The target was a DUF2188 domain-containing protein from Acetobacteraceae: MIASRPVDIGGRFVGVAVSSHGGWRFKAVDPVVDDIDGARFDSPAEAARVARLVVQRAQDWVPAAQA

The starting antibody Fv, numbered sequentially along each chain, was: VH: EVQLVESGGGLVQPGGSLRLSCAASGFTITYGSYNWVRQAPGKGLEWVGEIRTKRNSYTTHYAESVKGRFTISRDDSKNSLYLQMNSLKTEDTAVYYCARGEPFVKDNDGEVIPGVPWGQGTTVTVSS VL: DIVMTQTPLSLSVTPGQPASISCKSSQSLVDFFGYDFLNWVLQKPGQSPQRLIYEASQRLSGVPDRFSGSGSGTDFTLKISRVEAEDVGVYYCMQNLRGFTFGQGTKLEIK

Folding the sequences together gives this model.
């Protein structure tokens, strides 16, 4: 069965973790996380953690909750 | 596998110039920020400066001790970073390292690696 | 500029005993997600520096469980629950909110 989990950082949607070959692949949607597009992860939680580390360095990132 | 390799160090006289290179292999530098860090003989680690990504307009920041004398650049198509050092002083004598800012990197096979190891560094000696 | 202050600057520890290193930053290192831009770096004798901990408390892969990081904001601590001979070297705290700023380093030696 193919499963998908949205990945949100600070309430903003950035991509999707999709089940693939006994693991998970990340599909980037927000350009801020293009660095990890197509990357493999053991879980959606790990994909989200790495995506957050990528976003931490983004110059113009603004969490949705600030609105 | 994933590596950063510094080069271009050597002996120069005070007031001279030197250009260091940092070559990445096993991953691409495109989406990462990079730092130059130095260590004088018998001393601690000292940050020299950083360069950010194309998304951040390649913004650079420098330690006050090198501002105006050192320039960091990158060429994403050559997978390399550079440190141009001008008006060198004896206080600039150190081993120079390049280091990725982010603790994770996607390698060329699509695997997320927990960080990029620091290289061996390249030695700069500024002496009469 | 963010200033990082480590204490102590030197430790001599009997093998099997705990060690603790304090780090204070001149500014809060908390990001807008509530996590800290604080890292611990070890330089073993004759080696290049290596990162042990990021986000104040997260061990990188391969770092033994005896290393633990704690703290938030401006005050941080690295603890080694039982020091081993392979743990000798200089430990640095490092902020990565703006560039990298290092503490002075703490030299850990075996007594």
């Amino acid at each position: 069965m193919i499963a998908s989990r949205p990945v949100d950082i600070g309430g903003r949607f950035v991509g999707v973790a999709v089940s693939s070959h006994g693991g998970w692949r990340f599909k980037a949607v927000d350009p801020v996380v293009d660095d990890i597009d197509g990357a493999r992860f053991d879980s959606p939680a790990e994909a989200a953690r790495v995506a957050r580390l990528v976003v931490q360095r983004a110059q113009d990132w603004v969490p949705a909750a600030q609105a | 596998e994933v590596q950063l390799v510094e080069s271009g160090g050597g002996l120069v006289q005070p007031g001279g110039s030197l250009r260091l290179s940092c070559a990445a292999s096993g991953f691409t530098i495109t989406y990462g920020s990079y730092n130059w860090v130095r260590q004088a003989p018998g001393k601690g680690l000292e940050w020299v400066g950083e360069i950010r990504t194309k998304r951040n307009s390649y913004t650079t920041h420098y330690a006050e001790s090198v501002k105006g004398r050192f320039t960091i650049s990158r060429d994403d198509s050559k997978n390399s970073l550079y440190l141009q050092m001008n008006s060198l002083k004896t206080e600039d004598t150190a081993v120079y390292y390049c280091a990725r800012g982010e603790p994770f990197v996607k390698d060329n096979d699509g695997e997320v690696i927990p960080g990029v190891p620091w290289g061996q560094g390249t030695t700069v000696t500024v002496s009469s | 500029d963010i200033v990082m202050t480590q204490t102590p600057l030197s430790l001599s520890v009997t093998p099997g005993q705990p060690a603790s290193i304090s780090c204070k930053s001149s500014q809060s290192l908390v990001d807008f997600f509530g996590y800290d831009f604080l890292n611990w770096v070890l330089q073993k004798p004759g080696q290049s520096p290596q990162r042990l901990i990021y986000e104040a408390s997260q061990r990188l892969s391969g770092v033994p469980d005896r290393f633990s990081g704690s703290g938030s904001g401006t005050d941080f601590t690295l603890k080694i629950s039982r020091v081993e001979a392979e743990d000798v070297g200089v430990y640095y705290c490092m902020q990565n909110l703006r560039g990298f700023t290092f503490g002075q380093g703490t030299k850990l030696e075996i007594k």

All structures and binding outcomes here came from computation rather than experiment.

With aspartate in place of VH Gly101, in CDR-H3, the binder was predicted to rank above the starting design. Glycine had made no lasting contact with the target, whereas aspartate formed a salt bridge with Arg57 on the target's helix. VL Phe37 also came against that arginine as VH Glu102 left it, and VH Asn56 gained a hydrogen bond to the backbone of target Gln59. The new charge pair was the likeliest source of the gain, and the mutation was carried forward.

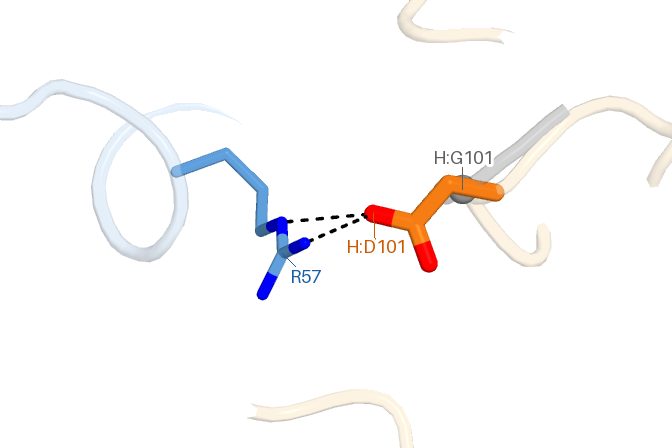
Aspartate in place of VH Gly101 beside target Arg57, with the old residue in gray, the new in orange and the target's in blue. Only one of the repeated predictions is pictured each time, with dashes for its possible hydrogen bonds; the text follows the consensus of the predictions, so the two can differ.

Given histidine in place of VH Tyr31, in CDR-H1, binding was expected to diminish. Tyrosine had rested against Asp34 and Asp35 in a target loop. Histidine reached only Asp35, and VL Phe33 lost contact with target Trp61. The smaller ring probably covered the loop less well, and tyrosine stayed.

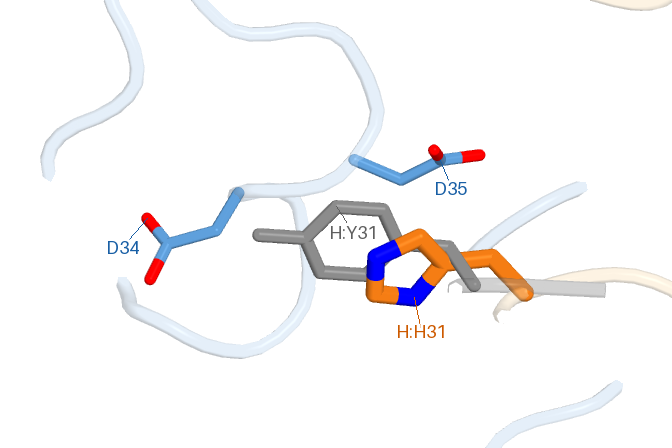
Histidine in place of VH Tyr31, with target Asp34 and Asp35.

When leucine was introduced in place of the same VH Tyr31, predicted binding weakened greatly. The variant could not be placed reliably on the target, so its contacts were unknown. Together with the histidine trial, this suggested that the broad, flat tyrosine ring suited target Asp34 and Asp35 better than a smaller ring or a branched aliphatic group.

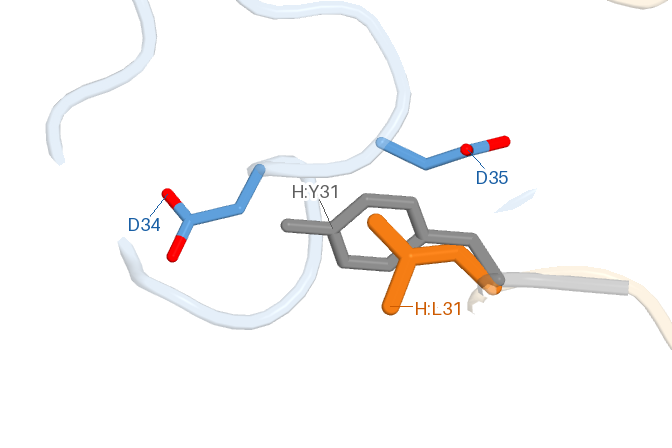
Leucine in place of VH Tyr31, with target Asp34 and Asp35.

With arginine in place of VL Tyr54, a framework residue, modelled binding fell far below that of the best design so far. Tyrosine had hydrogen-bonded to target Arg49 and lain against target Leu53. No dependable structure emerged for the variant, but a positive charge beside Arg49 and the loss of a ring over Leu53 were both plausible costs.

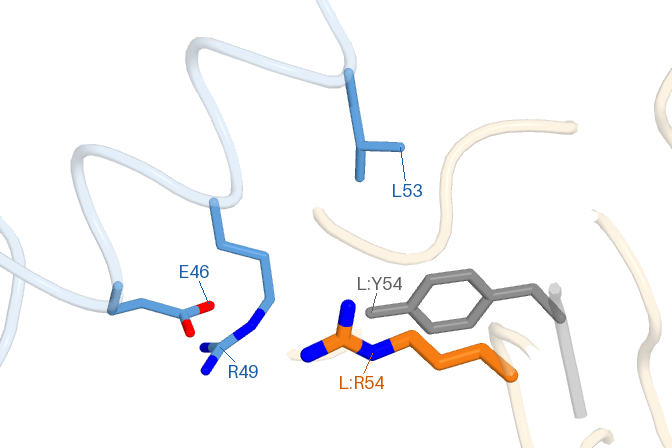
Arginine in place of VL Tyr54, with target Glu46, Arg49 and Leu53.

With tryptophan in place of VH Gly110, in CDR-H3, the binder was predicted to rank far below the best design so far. Glycine had made a backbone-to-backbone hydrogen bond with Arg40 on a target strand. The variant's position on the target was uncertain, though such a close approach of main chains may have left no room for a bulky side chain.

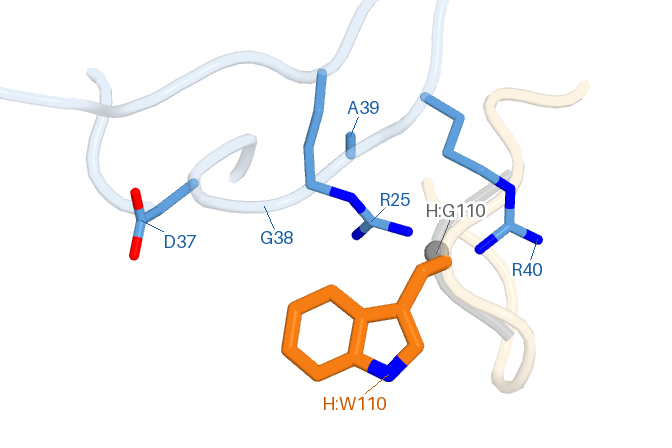
Tryptophan in place of VH Gly110, with target Asp37, Gly38, Ala39 and Arg40.

Given tryptophan in place of VH Lys106, also in CDR-H3, much weaker binding was expected. Lysine had lain along target Ile36 and Ala39 and hydrogen-bonded to the backbone of target Asp35 and Asp37. The variant gave no trustworthy complex to inspect. A rigid indole presumably could not stand in for a slender chain whose charged tip could reach backbone carbonyls.

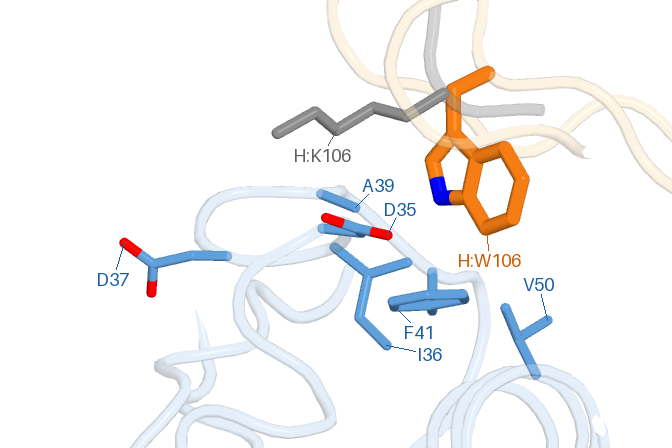
Tryptophan in place of VH Lys106, with target Asp35, Ile36, Asp37 and Ala39.

When tyrosine was introduced in place of VH Arg52, in CDR-H2, computed binding weakened. Arginine had hydrogen-bonded to the backbone of target Arg57, despite sitting near that residue's positive charge. Tyrosine leaned on target Gln59 instead. The new contact and any relief from repulsion apparently did not repay the lost hydrogen bond.

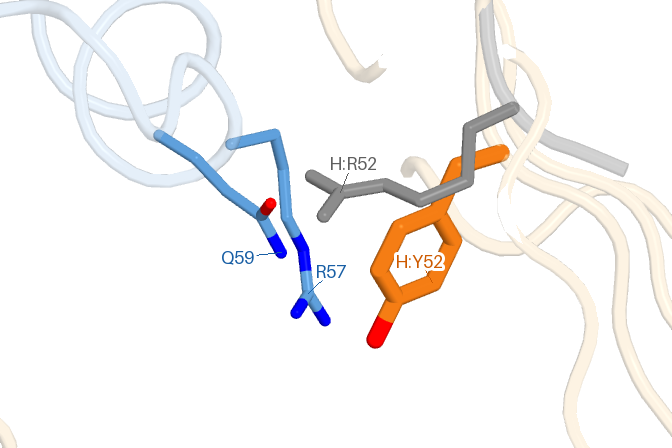
Tyrosine in place of VH Arg52, with target Arg57 and Gln59.

With leucine in place of VH Pro103, in CDR-H3, predicted binding fell. Proline had sat against Leu53 on the target's helix, and the variant was too uncertainly placed to show what leucine did. Since leucine was also nonpolar, the loss may have reflected proline's compact shape or its restraint on the loop.

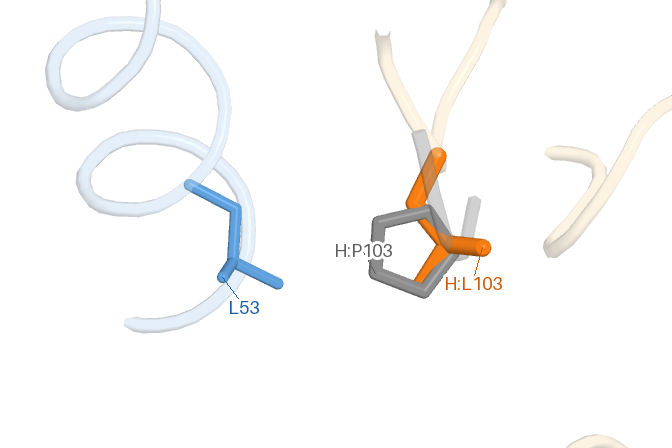
Leucine in place of VH Pro103, with target Leu53.

With arginine in place of VH Glu111, in CDR-H3, the binder was predicted to rank alongside the best design so far. Glutamate had lain against target Arg40 and formed a salt bridge with it. Arginine put a like charge there instead, and VH Asn56 lost its hydrogen bond to the backbone of target Gln59. The contacts did not explain why this cost so little, and the mutation was not kept.

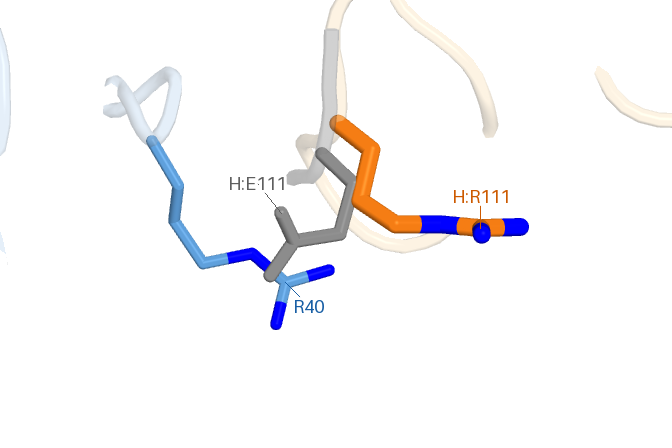
Arginine in place of VH Glu111, with target Arg40.

Given tyrosine in place of VH Phe104, in CDR-H3, binding was expected to improve. Both rings nestled against Val50, Leu53 and Val54 on the target's helix, but tyrosine added a hydrogen bond to target Asp35. The bond from VH Asn56 to the backbone of target Gln59 was lost. The hydroxyl seemed to suit the polar edge of this hydrophobic patch, and VH Tyr104 joined VH Asp101 in the best design so far.

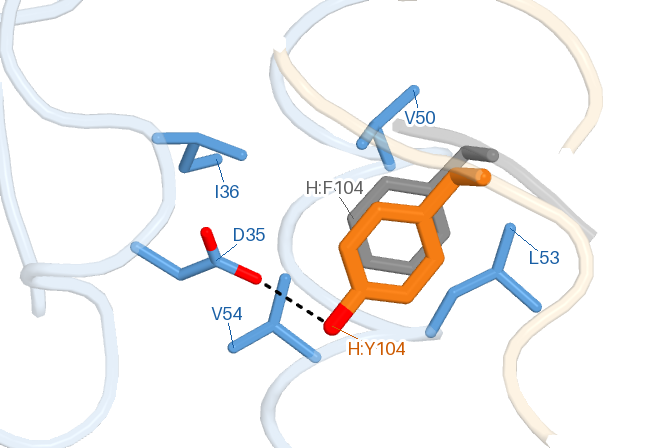
Tyrosine in place of VH Phe104, with target Asp35, Val50, Leu53 and Val54.

When arginine was introduced in place of VL Tyr35, in CDR-L1, modelled binding weakened. Tyrosine had rested against target Arg52. Arginine kept that contact but brought positive charges together, and VL Phe33 lost touch with target Gln56. Repulsion was a likely cause, and tyrosine was retained.

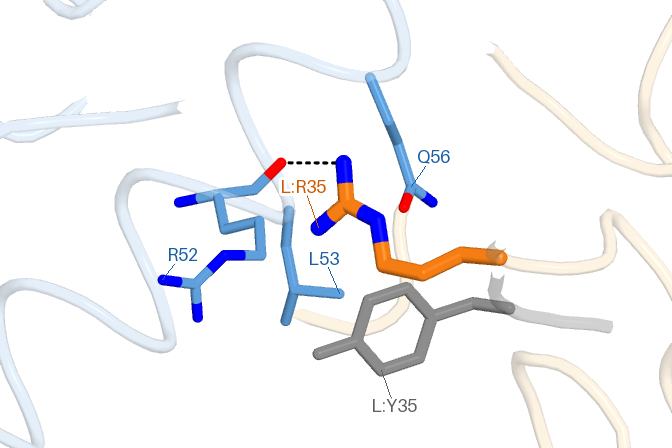
Arginine in place of VL Tyr35, with target Arg52, Leu53 and Gln56.

With glycine in place of VH Arg52, computed binding fell. The hydrogen bond to the backbone of target Arg57 disappeared, and glycine made no persistent contact in return. Tyrosine had given up the same bond, so both trials pointed to the value of a long hydrogen-bond donor here.

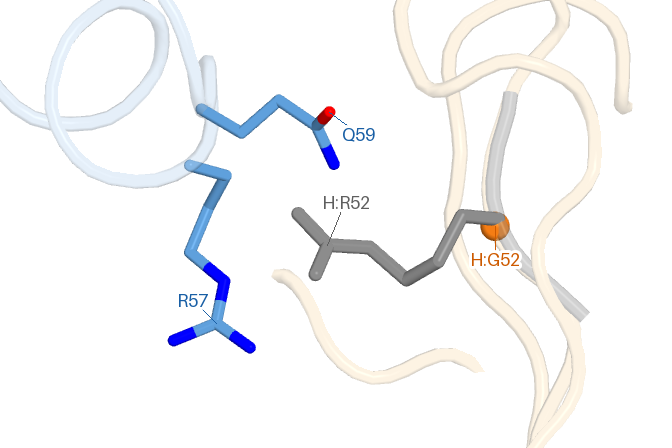
Glycine in place of VH Arg52, with target Arg57 and Gln59.

With asparagine in place of VH Asp109, in CDR-H3, the binder was predicted to rank about level with the best design so far. Either residue hydrogen-bonded to target Arg40 through its own backbone, which probably made the side chain's charge unimportant. Aspartate stayed.

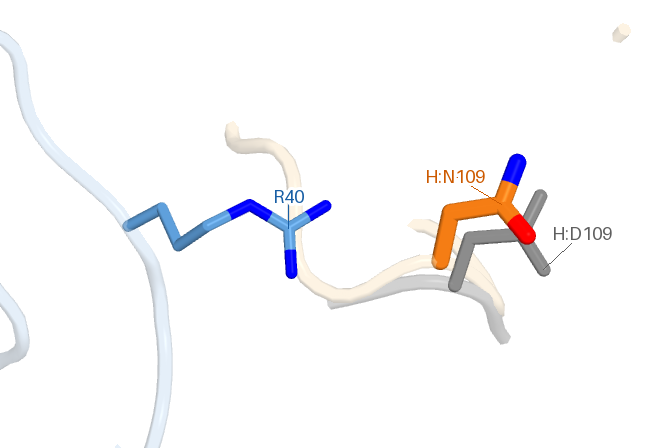
Asparagine in place of VH Asp109, with target Arg40.

Given serine in place of VL Asn96, in CDR-L3, binding was expected to be essentially unaltered. The hydrogen bond to target Arg57 came from the binder's backbone and survived the mutation, so the side chain again appeared to matter little. Asparagine was kept.

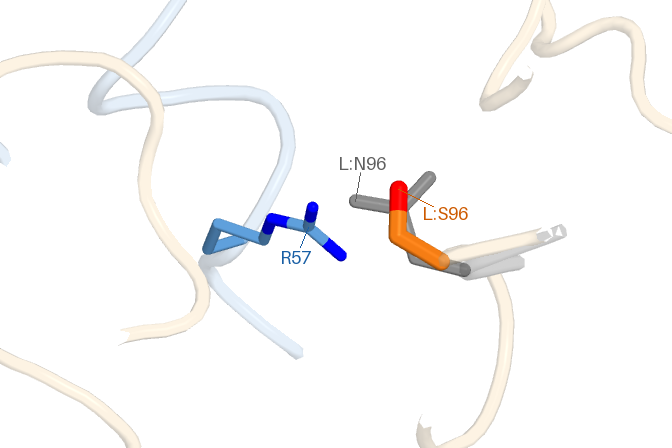
Serine in place of VL Asn96, with target Arg57.

When arginine was introduced in place of VL Phe32, in CDR-L1, predicted binding improved. Phenylalanine had touched target Pro63, whereas arginine hydrogen-bonded to the backbone of target Gln56, Ala58 and Trp61, where the helix gave way to a loop. VH Arg52 gained a hydrogen bond to target Gln59, and VH Asn56 regained its bond to that residue's backbone. VL Phe33 exchanged target Ile9 for Pro63. Carbonyls exposed around the helix end probably suited arginine's positive, hydrogen-donating tip, and the mutation was kept.

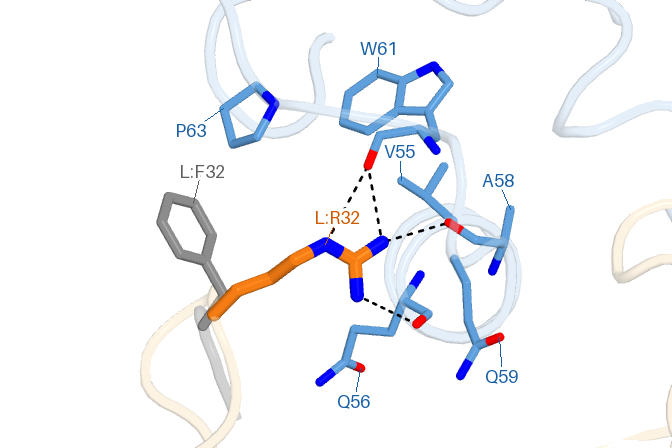
Arginine in place of VL Phe32, with target Gln56, Ala58, Trp61 and Pro63.

The best design overall carried VH Asp101, VH Tyr104 and VL Arg32: VH: EVQLVESGGGLVQPGGSLRLSCAASGFTITYGSYNWVRQAPGKGLEWVGEIRTKRNSYTTHYAESVKGRFTISRDDSKNSLYLQMNSLKTEDTAVYYCARDEPYVKDNDGEVIPGVPWGQGTTVTVSS VL: DIVMTQTPLSLSVTPGQPASISCKSSQSLVDRFGYDFLNWVLQKPGQSPQRLIYEASQRLSGVPDRFSGSGSGTDFTLKISRVEAEDVGVYYCMQNLRGFTFGQGTKLEIK

It was predicted to rank far above the starting design, and its interface was modelled with moderate confidence. In that structure VH Tyr104 kept its hydrophobic contacts but lacked the hydrogen bond to target Asp35, leaving the reason for its benefit in some doubt.

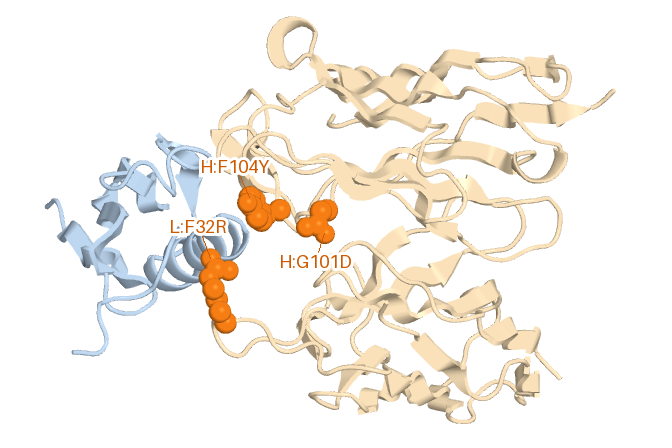
The whole final complex, with the target in pale blue, the binder in pale orange and the side chains that differ from the start as orange spheres.

The predictions favored a binder that engaged the target's helix, the loops near it and the strand around Arg40. Along the helix, they preferred an acid at VH 101 facing target Arg57, proline at VH 103 and tyrosine at VH 104 over the hydrophobic patch, and tyrosines at VL 35 and VL 54 beside target Arg52 and Arg49. For the target's exposed backbone they favored long, positive hydrogen-bond donors, namely arginine at VL 32 and VH 52 and lysine at VH 106. They also favored tyrosine at VH 31 against the acidic loop and glycine at VH 110 against the strand.

Modest polar swaps were tolerated at VH 109 and VL 96, as was charge reversal at VH 111. The predictions weighed most heavily against tryptophan at VH 106 or VH 110, leucine at VH 31 and arginine at VL 54. They also disfavored histidine at VH 31, leucine at VH 103, arginine at VL 35, and tyrosine or glycine at VH 52.